# Reading a nanobody interface on a STAS domain

The surface this nanobody covers is made of helices and neighboring loops, with hydrophobic side chains lying among polar and charged ones. It belongs to a STAS domain-containing protein from Cerasicoccus. All structures and binding effects described here are model predictions and should not be taken as experimental findings.

Target sequence: MSTEHFTVQDLENGRLILLQGQLHAAACGSMNDDLLAVCEETDGPVTFDLGGVSFVASSFLRTVLTVNRAKARDAGFAIINVQPEVKKVFKMAGLWDALGMSKTN

Starting nanobody: QVQLVESGGGLVQAGGSLRLSCAASGSLFNIIEMGWYRQAPGKQRELVAAILLGILTSYADSVKGRFTISRDNAKNTVYLQMNSLKPGDTAVYYCNLDLLRDLIFYDYWGQGTQVTVSS

The two are predicted to dock like this:
């Protein structure tokens, strides 16, 4: 599945989701629903690659927390390749360590 | 318990200005985002402006250059300065607040304040 803001890659076990762009609330309404749907249908672990992401809004952070709650304990959830300005947002929100991002970035 | 108190709406002629205020009170912890949305009759509610973590602003294309969002962190109050108003800006404007506590997001909305721009 591919949209303006993300591409899904099937792995031998799980999926890699490559996100890109500025994930503003206005630009990302349907993206968040599509992203949740992809994660829900994935049996294995899910990884978000934020290498192409330069901005995130609270709606995206909410989506990340929803995916983390669904996947982290059993199948697995990881976030990689976070850009410096986006890292600052996750840190200021108190999510960097809570989401295990210090281990994967 | 969180309350949002909006003020500053009203009737104004095209080309005029208004300043909206929204004061947040109650059990406030990590305020992640504050913002303004608007809804005209028969239309969907749309984002007007938001300020993330008290510093990162974003705007709808239709208001860029005319509207400015700002926040007084000490008072937990967000402002929307609306300049060069057009009849198309006529709507009910809603204040929105997103809090994060224990990895759970909570969102709150004001009751709305009417802005009417006459030609």
């Amino acid at each position: 599945m591919s949209t303006e803001h993300f591409t899904v890659q099937d792995l031998e076990n799980g999926r890699l989701i490559l996100l890109q762009g500025q994930l503003h609330a206005a630009a990302c309404g349907s993206m968040n629903d599509d992203l949740l749907a992809v994660c829900e249908e994935t049996d294995g672990p899910v990884t978000f690659d934020l290498g192409g992401v330069s901005f995130v809004a609270s709606s995206f952070l909410r989506t990340v927390l929803t995916v983390n709650r669904a996947k982290a304990r059993d199948a697995g959830f990881a976030i990689i390749n976070v850009q410096p300005e986006v890292k600052k947002v996750f840190k200021m929100a108190g999510l960097w360590d809570a989401l295990g991002m210090s281990k994967t970035n | 318990q969180v309350q949002l108190v909006e003020s500053g709406g009203g009737l104004v002629q095209a080309g005029g200005s208004l300043r909206l205020s929204c004061a947040a009170s109650g059990s406030l912890f990590n305020i992640i985002e504050m913002g303004w949305y608007r809804q005209a009759p028969g239309k969907q509610r749309e984002l007007v402006a938001a300020i993330l973590l008290g510093i990162l602003t974003s705007y709808a294309d239709s208001v860029k250059g005319r509207f400015t969002i700002s926040r007084d962190n000490a008072k937990n109050t967000v402002y929307l300065q609306m300049n060069s108003l057009k009849p198309g800006d006529t709507a009910v404007y809603y204040c929105n607040l997103d809090l994060l506590r224990d990895l759970i997001f909570y969102d709150y909305w004001g009751q709305g304040t009417q802005v009417t721009v006459s030609s």

Residues are numbered sequentially along each chain, without an antibody numbering scheme. Each design makes one mutation in the incumbent, the best binder so far, and is compared with it. The starting nanobody is the first incumbent.

## 1. L56I

Is the L56I design predicted to bind the target more strongly?

No, it appears comparable, and the incumbent stays. The binder's L56, in CDR2, rests against the target's F55, and isoleucine does the same. The two side chains are equal in size and both hydrophobic, so the aromatic ring probably finds either an adequate partner.

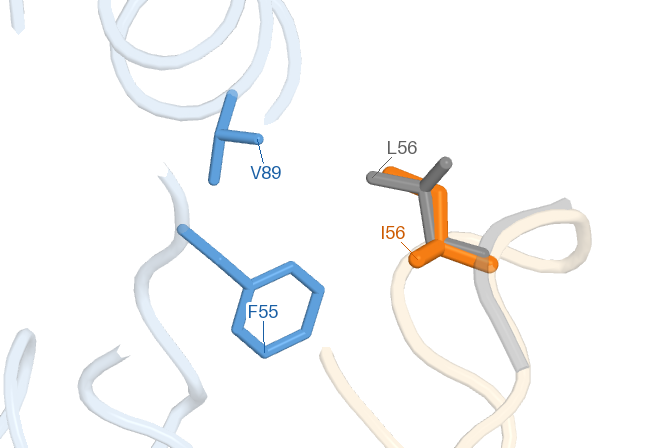
L56I beside target F55 and V89, with the old side chain in gray, the new one in orange and target residues in blue. The close-ups each come from a single predicted structure, whose polar contacts are dashed; a bond that most other predictions lack is treated as absent in the text.

## 2. L53W

How does L53W fare against the target, compared with the incumbent?

It fares far worse in the prediction and is discarded. The binder's L53, in CDR2, lies against V89 and M92 on a target helix, a good hydrophobic match. With tryptophan, the binder cannot be placed reliably on the target, so there are no new contacts to interpret. The large, rigid ring may simply not fit where leucine sits.

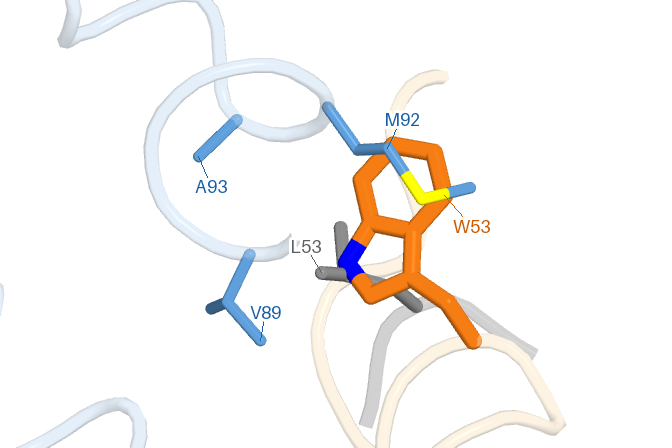
L53W with target V89, M92 and A93.

## 3. L103V

What is the binding verdict on L103V?

Unfavorable: predicted binding is weaker, so leucine stays. The binder's L103, in CDR3, touches the target's A98, whereas valine touches the target's L65. Both pairings are hydrophobic, and the change of partner does not itself explain the loss. Valine, being shorter, may cover less of this surface.

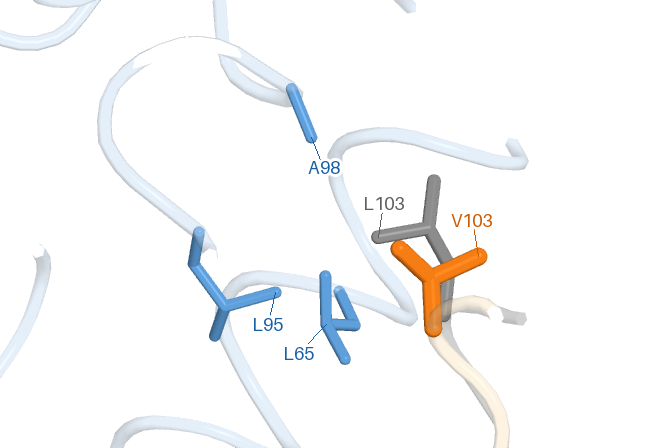
L103V with target L65, L95 and A98.

## 4. I55M

Does I55M strengthen predicted binding?

No, the two designs appear alike, and the incumbent holds. The binder's I55, in CDR2, sits against the target's M92. Methionine is longer and more flexible but meets the same residue and no other, which suggests an even exchange of hydrophobic contact.

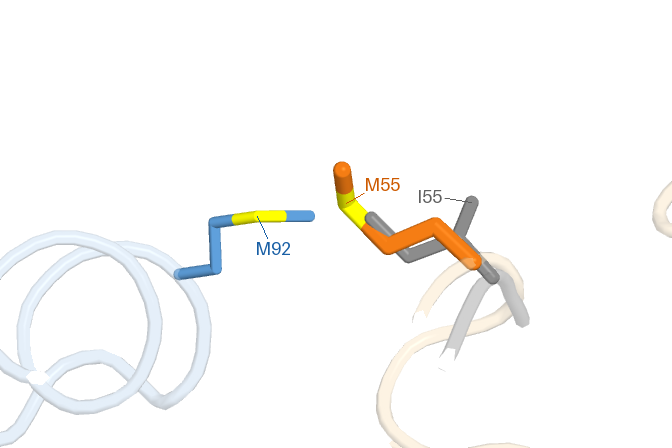
I55M with target M92.

## 5. I55Y

How does I55Y compare with the incumbent?

It fares better in the prediction and becomes the new incumbent. Tyrosine keeps the contact that the binder's I55 makes with the target's M92 and also reaches the target's K88. An aromatic ring can lie along the hydrocarbon part of a lysine, and this wider coverage, which methionine lacks, is the likely benefit. The gain comes even though the binder's E33 loses a hydrogen bond to the target's S58.

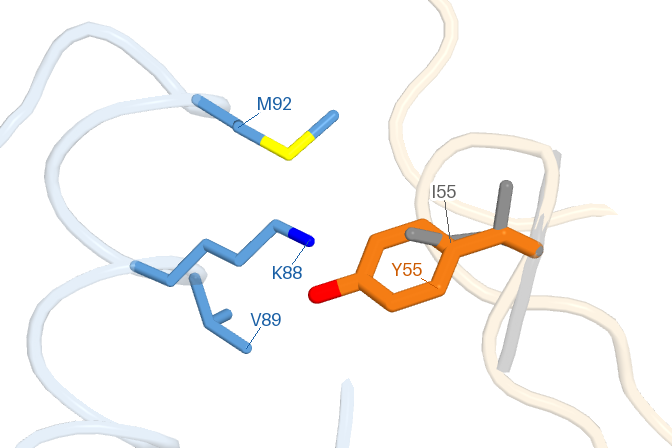
I55Y with target K88, V89 and M92.

## 6. I104F

What is the verdict on I104F?

Indifferent: predicted binding shows no real change, and the mutation is not kept. The binder's I104, in CDR3, only grazes the target's L65 and R69. Phenylalanine settles against R69, and the binder's E33 regains its hydrogen bond to the target's S58. These additions bring no clear benefit, perhaps because a contact at the exposed rim is worth little.

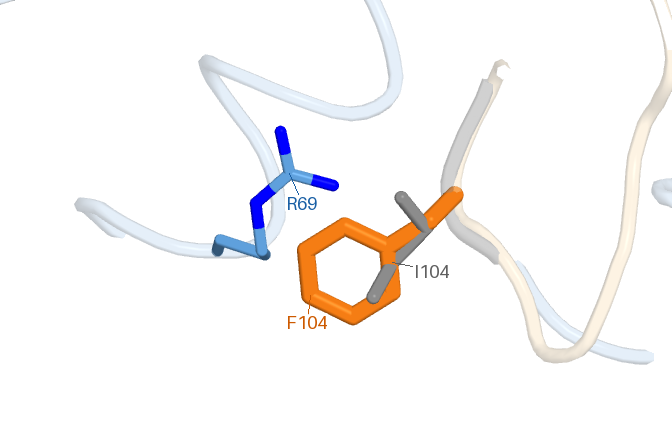
I104F with target R69.

## 7. N30Y

Is N30Y expected to make the nanobody bind more strongly?

No, it appears to bind more weakly, so asparagine stays. The binder's N30, in CDR1, hydrogen-bonds to the backbone of the target's A93. Tyrosine bonds to the backbone of the target's M92 instead and leans on A93. Meanwhile, the binder's L52 and L56 lose their contacts with the target's V89 and F55, respectively. The larger residue may shift the binder enough to loosen CDR2.

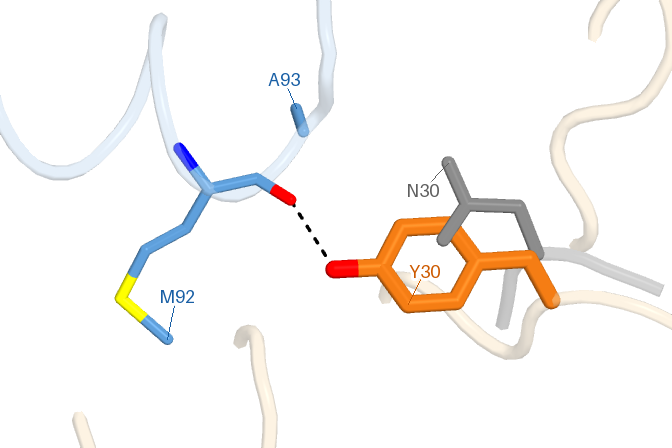
N30Y with target M92 and A93.

## 8. Y106F

How does the Y106F design fare against the target?

It fares about equally in the prediction, leaving the incumbent in place. Neither tyrosine nor phenylalanine at this CDR3 position makes lasting contact with the target. The mutation removes only a hydroxyl group, which seems to play no part in the interface.

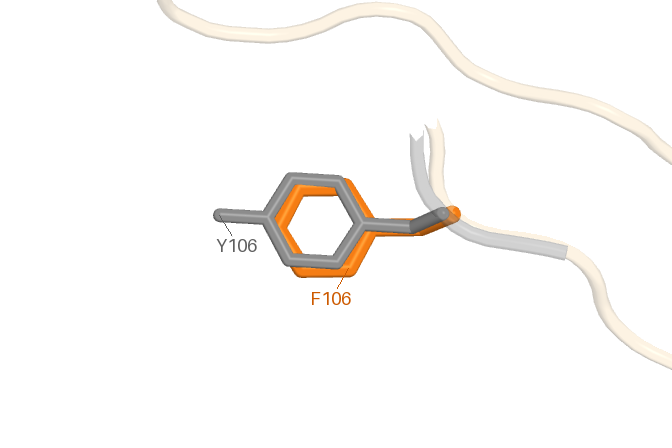
Y106F, with no target residue near enough to be drawn.

## 9. D107F

Where does D107F leave predicted binding?

Essentially unchanged, so aspartate stays. The binder's D107, in CDR3, forms a salt bridge with the target's R62. Phenylalanine gives up the charge pairing and rests against the same arginine. Aromatic rings often associate well with arginine, and here a small ring may roughly repay what is lost.

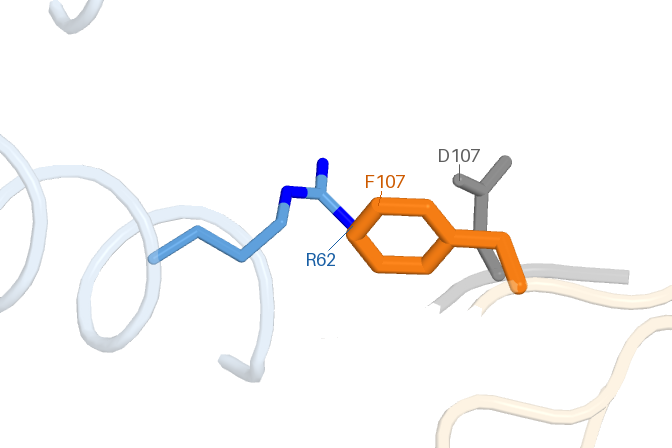
D107F with target R62.

## 10. S58D

Is the S58D design predicted to bind more strongly?

Yes, it appears to, and it takes over as incumbent, with I55Y retained. The binder's S58, in CDR2, only brushes the target's H24 and F55. Aspartate makes firmer contact with both and hydrogen-bonds to H24 and to the backbone of the target's A25. A carboxylate is a good acceptor for histidine and backbone NH groups, so it probably anchors this edge of the site.

That seems to outweigh some losses. The binder's E33 gives up a hydrogen bond to the backbone of the target's S58, while the binder's L52 and L103 part from the target's V89 and A98, respectively.

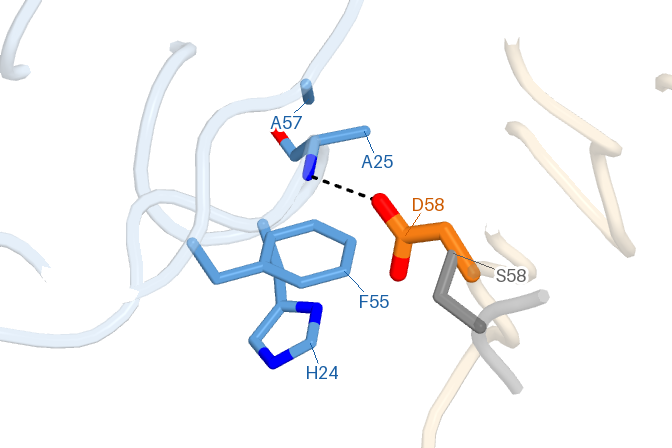
Binder mutation S58D with target H24, A25, F55 and A57.

## 11. L56W

How does L56W measure up to the incumbent?

It fares worse in the prediction and is dropped. Tryptophan keeps the contact between the binder's L56 and the target's F55 and extends to the target's V89. The binder's L52 also regains V89, but its L53 loses the target's A93. Since isoleucine is tolerated here, the likely trouble is bulk, which may displace neighboring parts of CDR2.

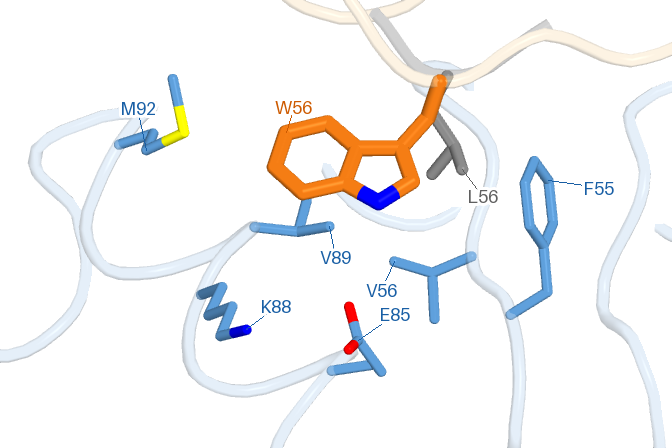
L56W with target F55, V56, E85, K88, V89 and M92.

## 12. D102G

What is the binding verdict on D102G?

Indifferent: no real change is predicted, and the incumbent stands. The binder's D102, in CDR3, has no persistent partner on the target, and glycine makes only glancing contact with the target's L95. Neither the lost charge nor the added flexibility seems to matter much here.

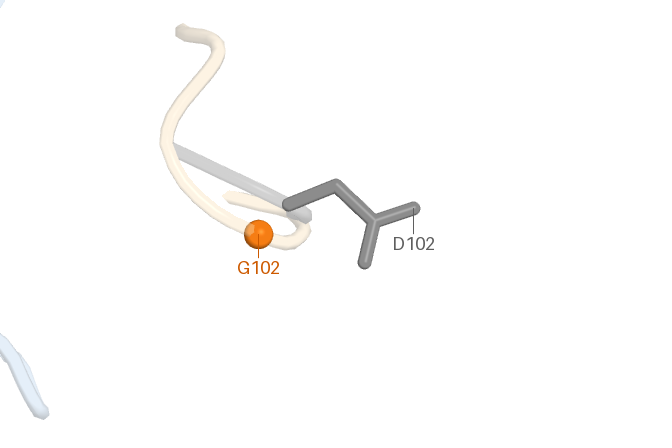
D102G, with no target residue close enough to be drawn.

## 13. D98A

Does D98A improve predicted binding?

Yes, the design appears to bind more strongly and becomes the incumbent, carrying I55Y and S58D with it. The binder's D98, in CDR3, hydrogen-bonds to the target's S58 and forms a salt bridge with the target's R62. Alanine does neither and only skims R62.

Elsewhere, the binder's E33 trades close packing against the target's S58 for a hydrogen bond to it, and the binder's L103 meets the target's L65. The binder's N30 and I32 both let go of the target's A93. These contacts do not readily explain the gain. One possibility is that aspartate pays more to shed its water than its bonds return, especially with the binder's acidic E33 and D107 serving the same target residues.

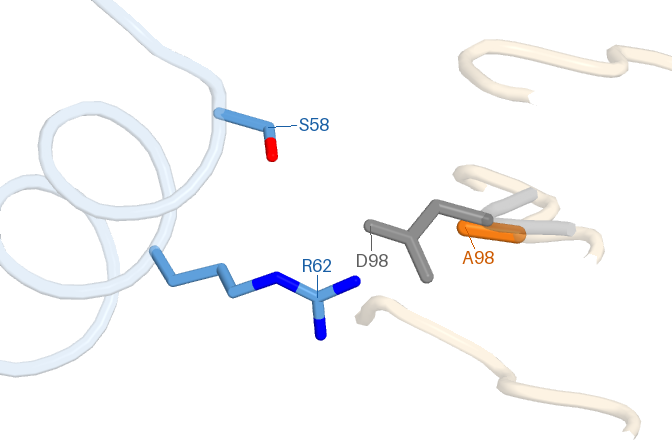
Binder mutation D98A with target S58 and R62.

## 14. L100V

How does the nanobody fare with L100V?

It fares worse in the prediction, so leucine is retained. The binder's L100, in CDR3, reaches the target's L95, whereas valine meets the target's L65 instead. Other contacts return: binder I32 with target A93, binder E33 with target S58, and binder L103 with target A98. They do not rescue the design, which suggests that leucine's reach toward L95 matters.

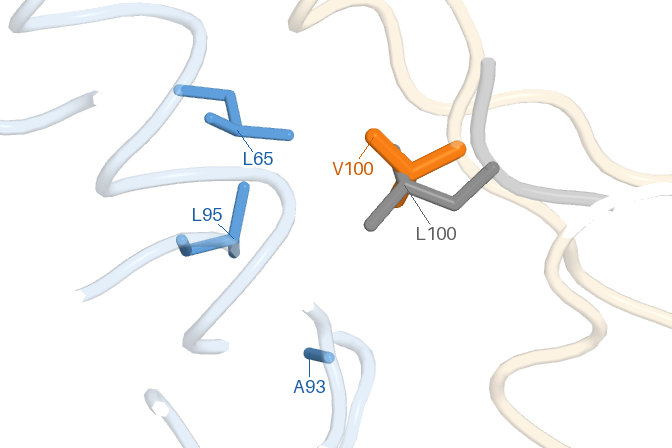
L100V with target L65, A93 and L95.

## 15. L52K

What is the verdict on L52K?

Strongly unfavorable: predicted binding is much weaker, and the mutation is rejected. In the incumbent, the binder's L52, in CDR2, sits against the target's S58. Lysine hydrogen-bonds to the backbone of the target's V56 and touches the target's V89, while the binder's N30 and I32 recover their contacts with the target's A93. The probable cost is burying a positive charge in largely hydrophobic surroundings, which a backbone bond would not repay.

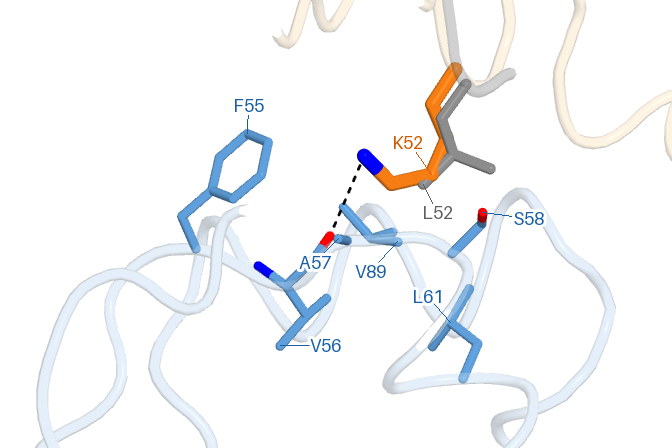
L52K with target F55, V56, A57, S58, L61 and V89.

## 16. D107W

Is the D107W design predicted to bind more strongly?

No, it appears to bind more weakly, and the incumbent remains. Tryptophan replaces the salt bridge between the binder's D107 and the target's R62 with a ring contact, and the binder's L47 newly touches the target's A25. Phenylalanine makes a similar exchange without penalty, but in a binder that still has D98 to pair with R62. The loss here may therefore reflect tryptophan's size, the removal of the arginine's remaining charged partner, or both.

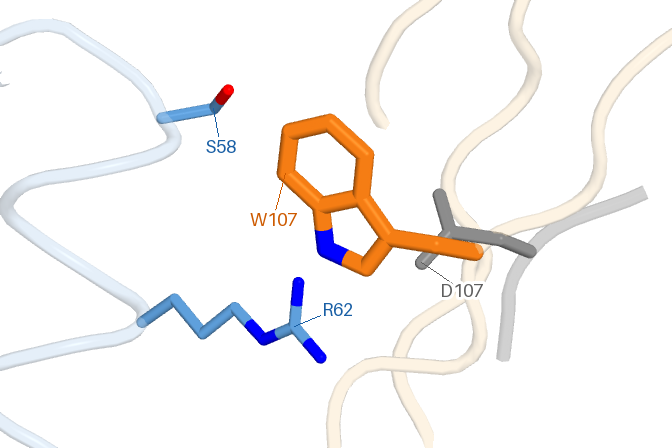
D107W with target S58 and R62.

## What this target wants from a binder

The best design overall combines I55Y, S58D and D98A. It is predicted to bind far better than the starting nanobody, and its interface is modelled with confidence.

Final nanobody: QVQLVESGGGLVQAGGSLRLSCAASGSLFNIIEMGWYRQAPGKQRELVAAILLGYLTDYADSVKGRFTISRDNAKNTVYLQMNSLKPGDTAVYYCNLALLRDLIFYDYWGQGTQVTVSS

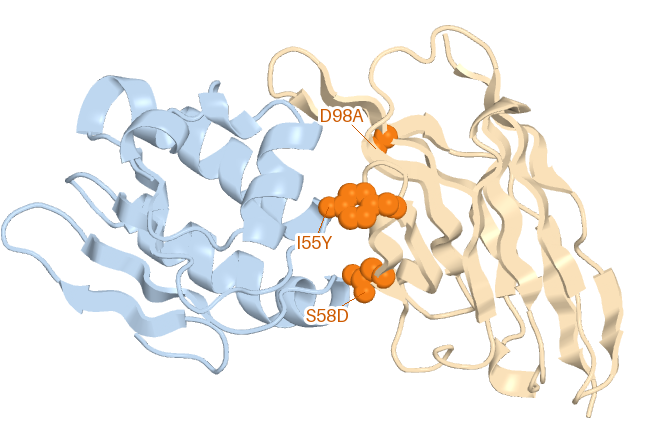
The final complex, with the target in pale blue, the binder in pale orange and the side chains that differ from the start as orange spheres.

In CDR2, the predictions favor medium-sized hydrophobic side chains at binder positions 52, 53 and 56. Leucines there cover the target's S58, its V89, M92 and A93, and its F55, respectively. Binder position 55 does best with a tyrosine spanning the target's K88 and M92, and position 58 with an aspartate bonding to the target's H24 and A25 backbone.

In CDR3, they favor leucine over valine at binder positions 100 and 103, facing the target's L95 and L65. Alanine is preferred to aspartate at binder position 98, with D107 left to pair with the target's R62. The binder's F105 lies across the target's L61, R62 and L65, and its E33 in CDR1 bonds to the target's S58, though neither is tested by mutation.

The predictions argue against tryptophan at binder positions 53, 56 and 107, tyrosine at 30 and lysine at 52, while the mutations tried at 102, 104 and 106 make little difference. Overall, they favor side chains whose size and charge suit their surroundings, since added contacts alone often bring no gain.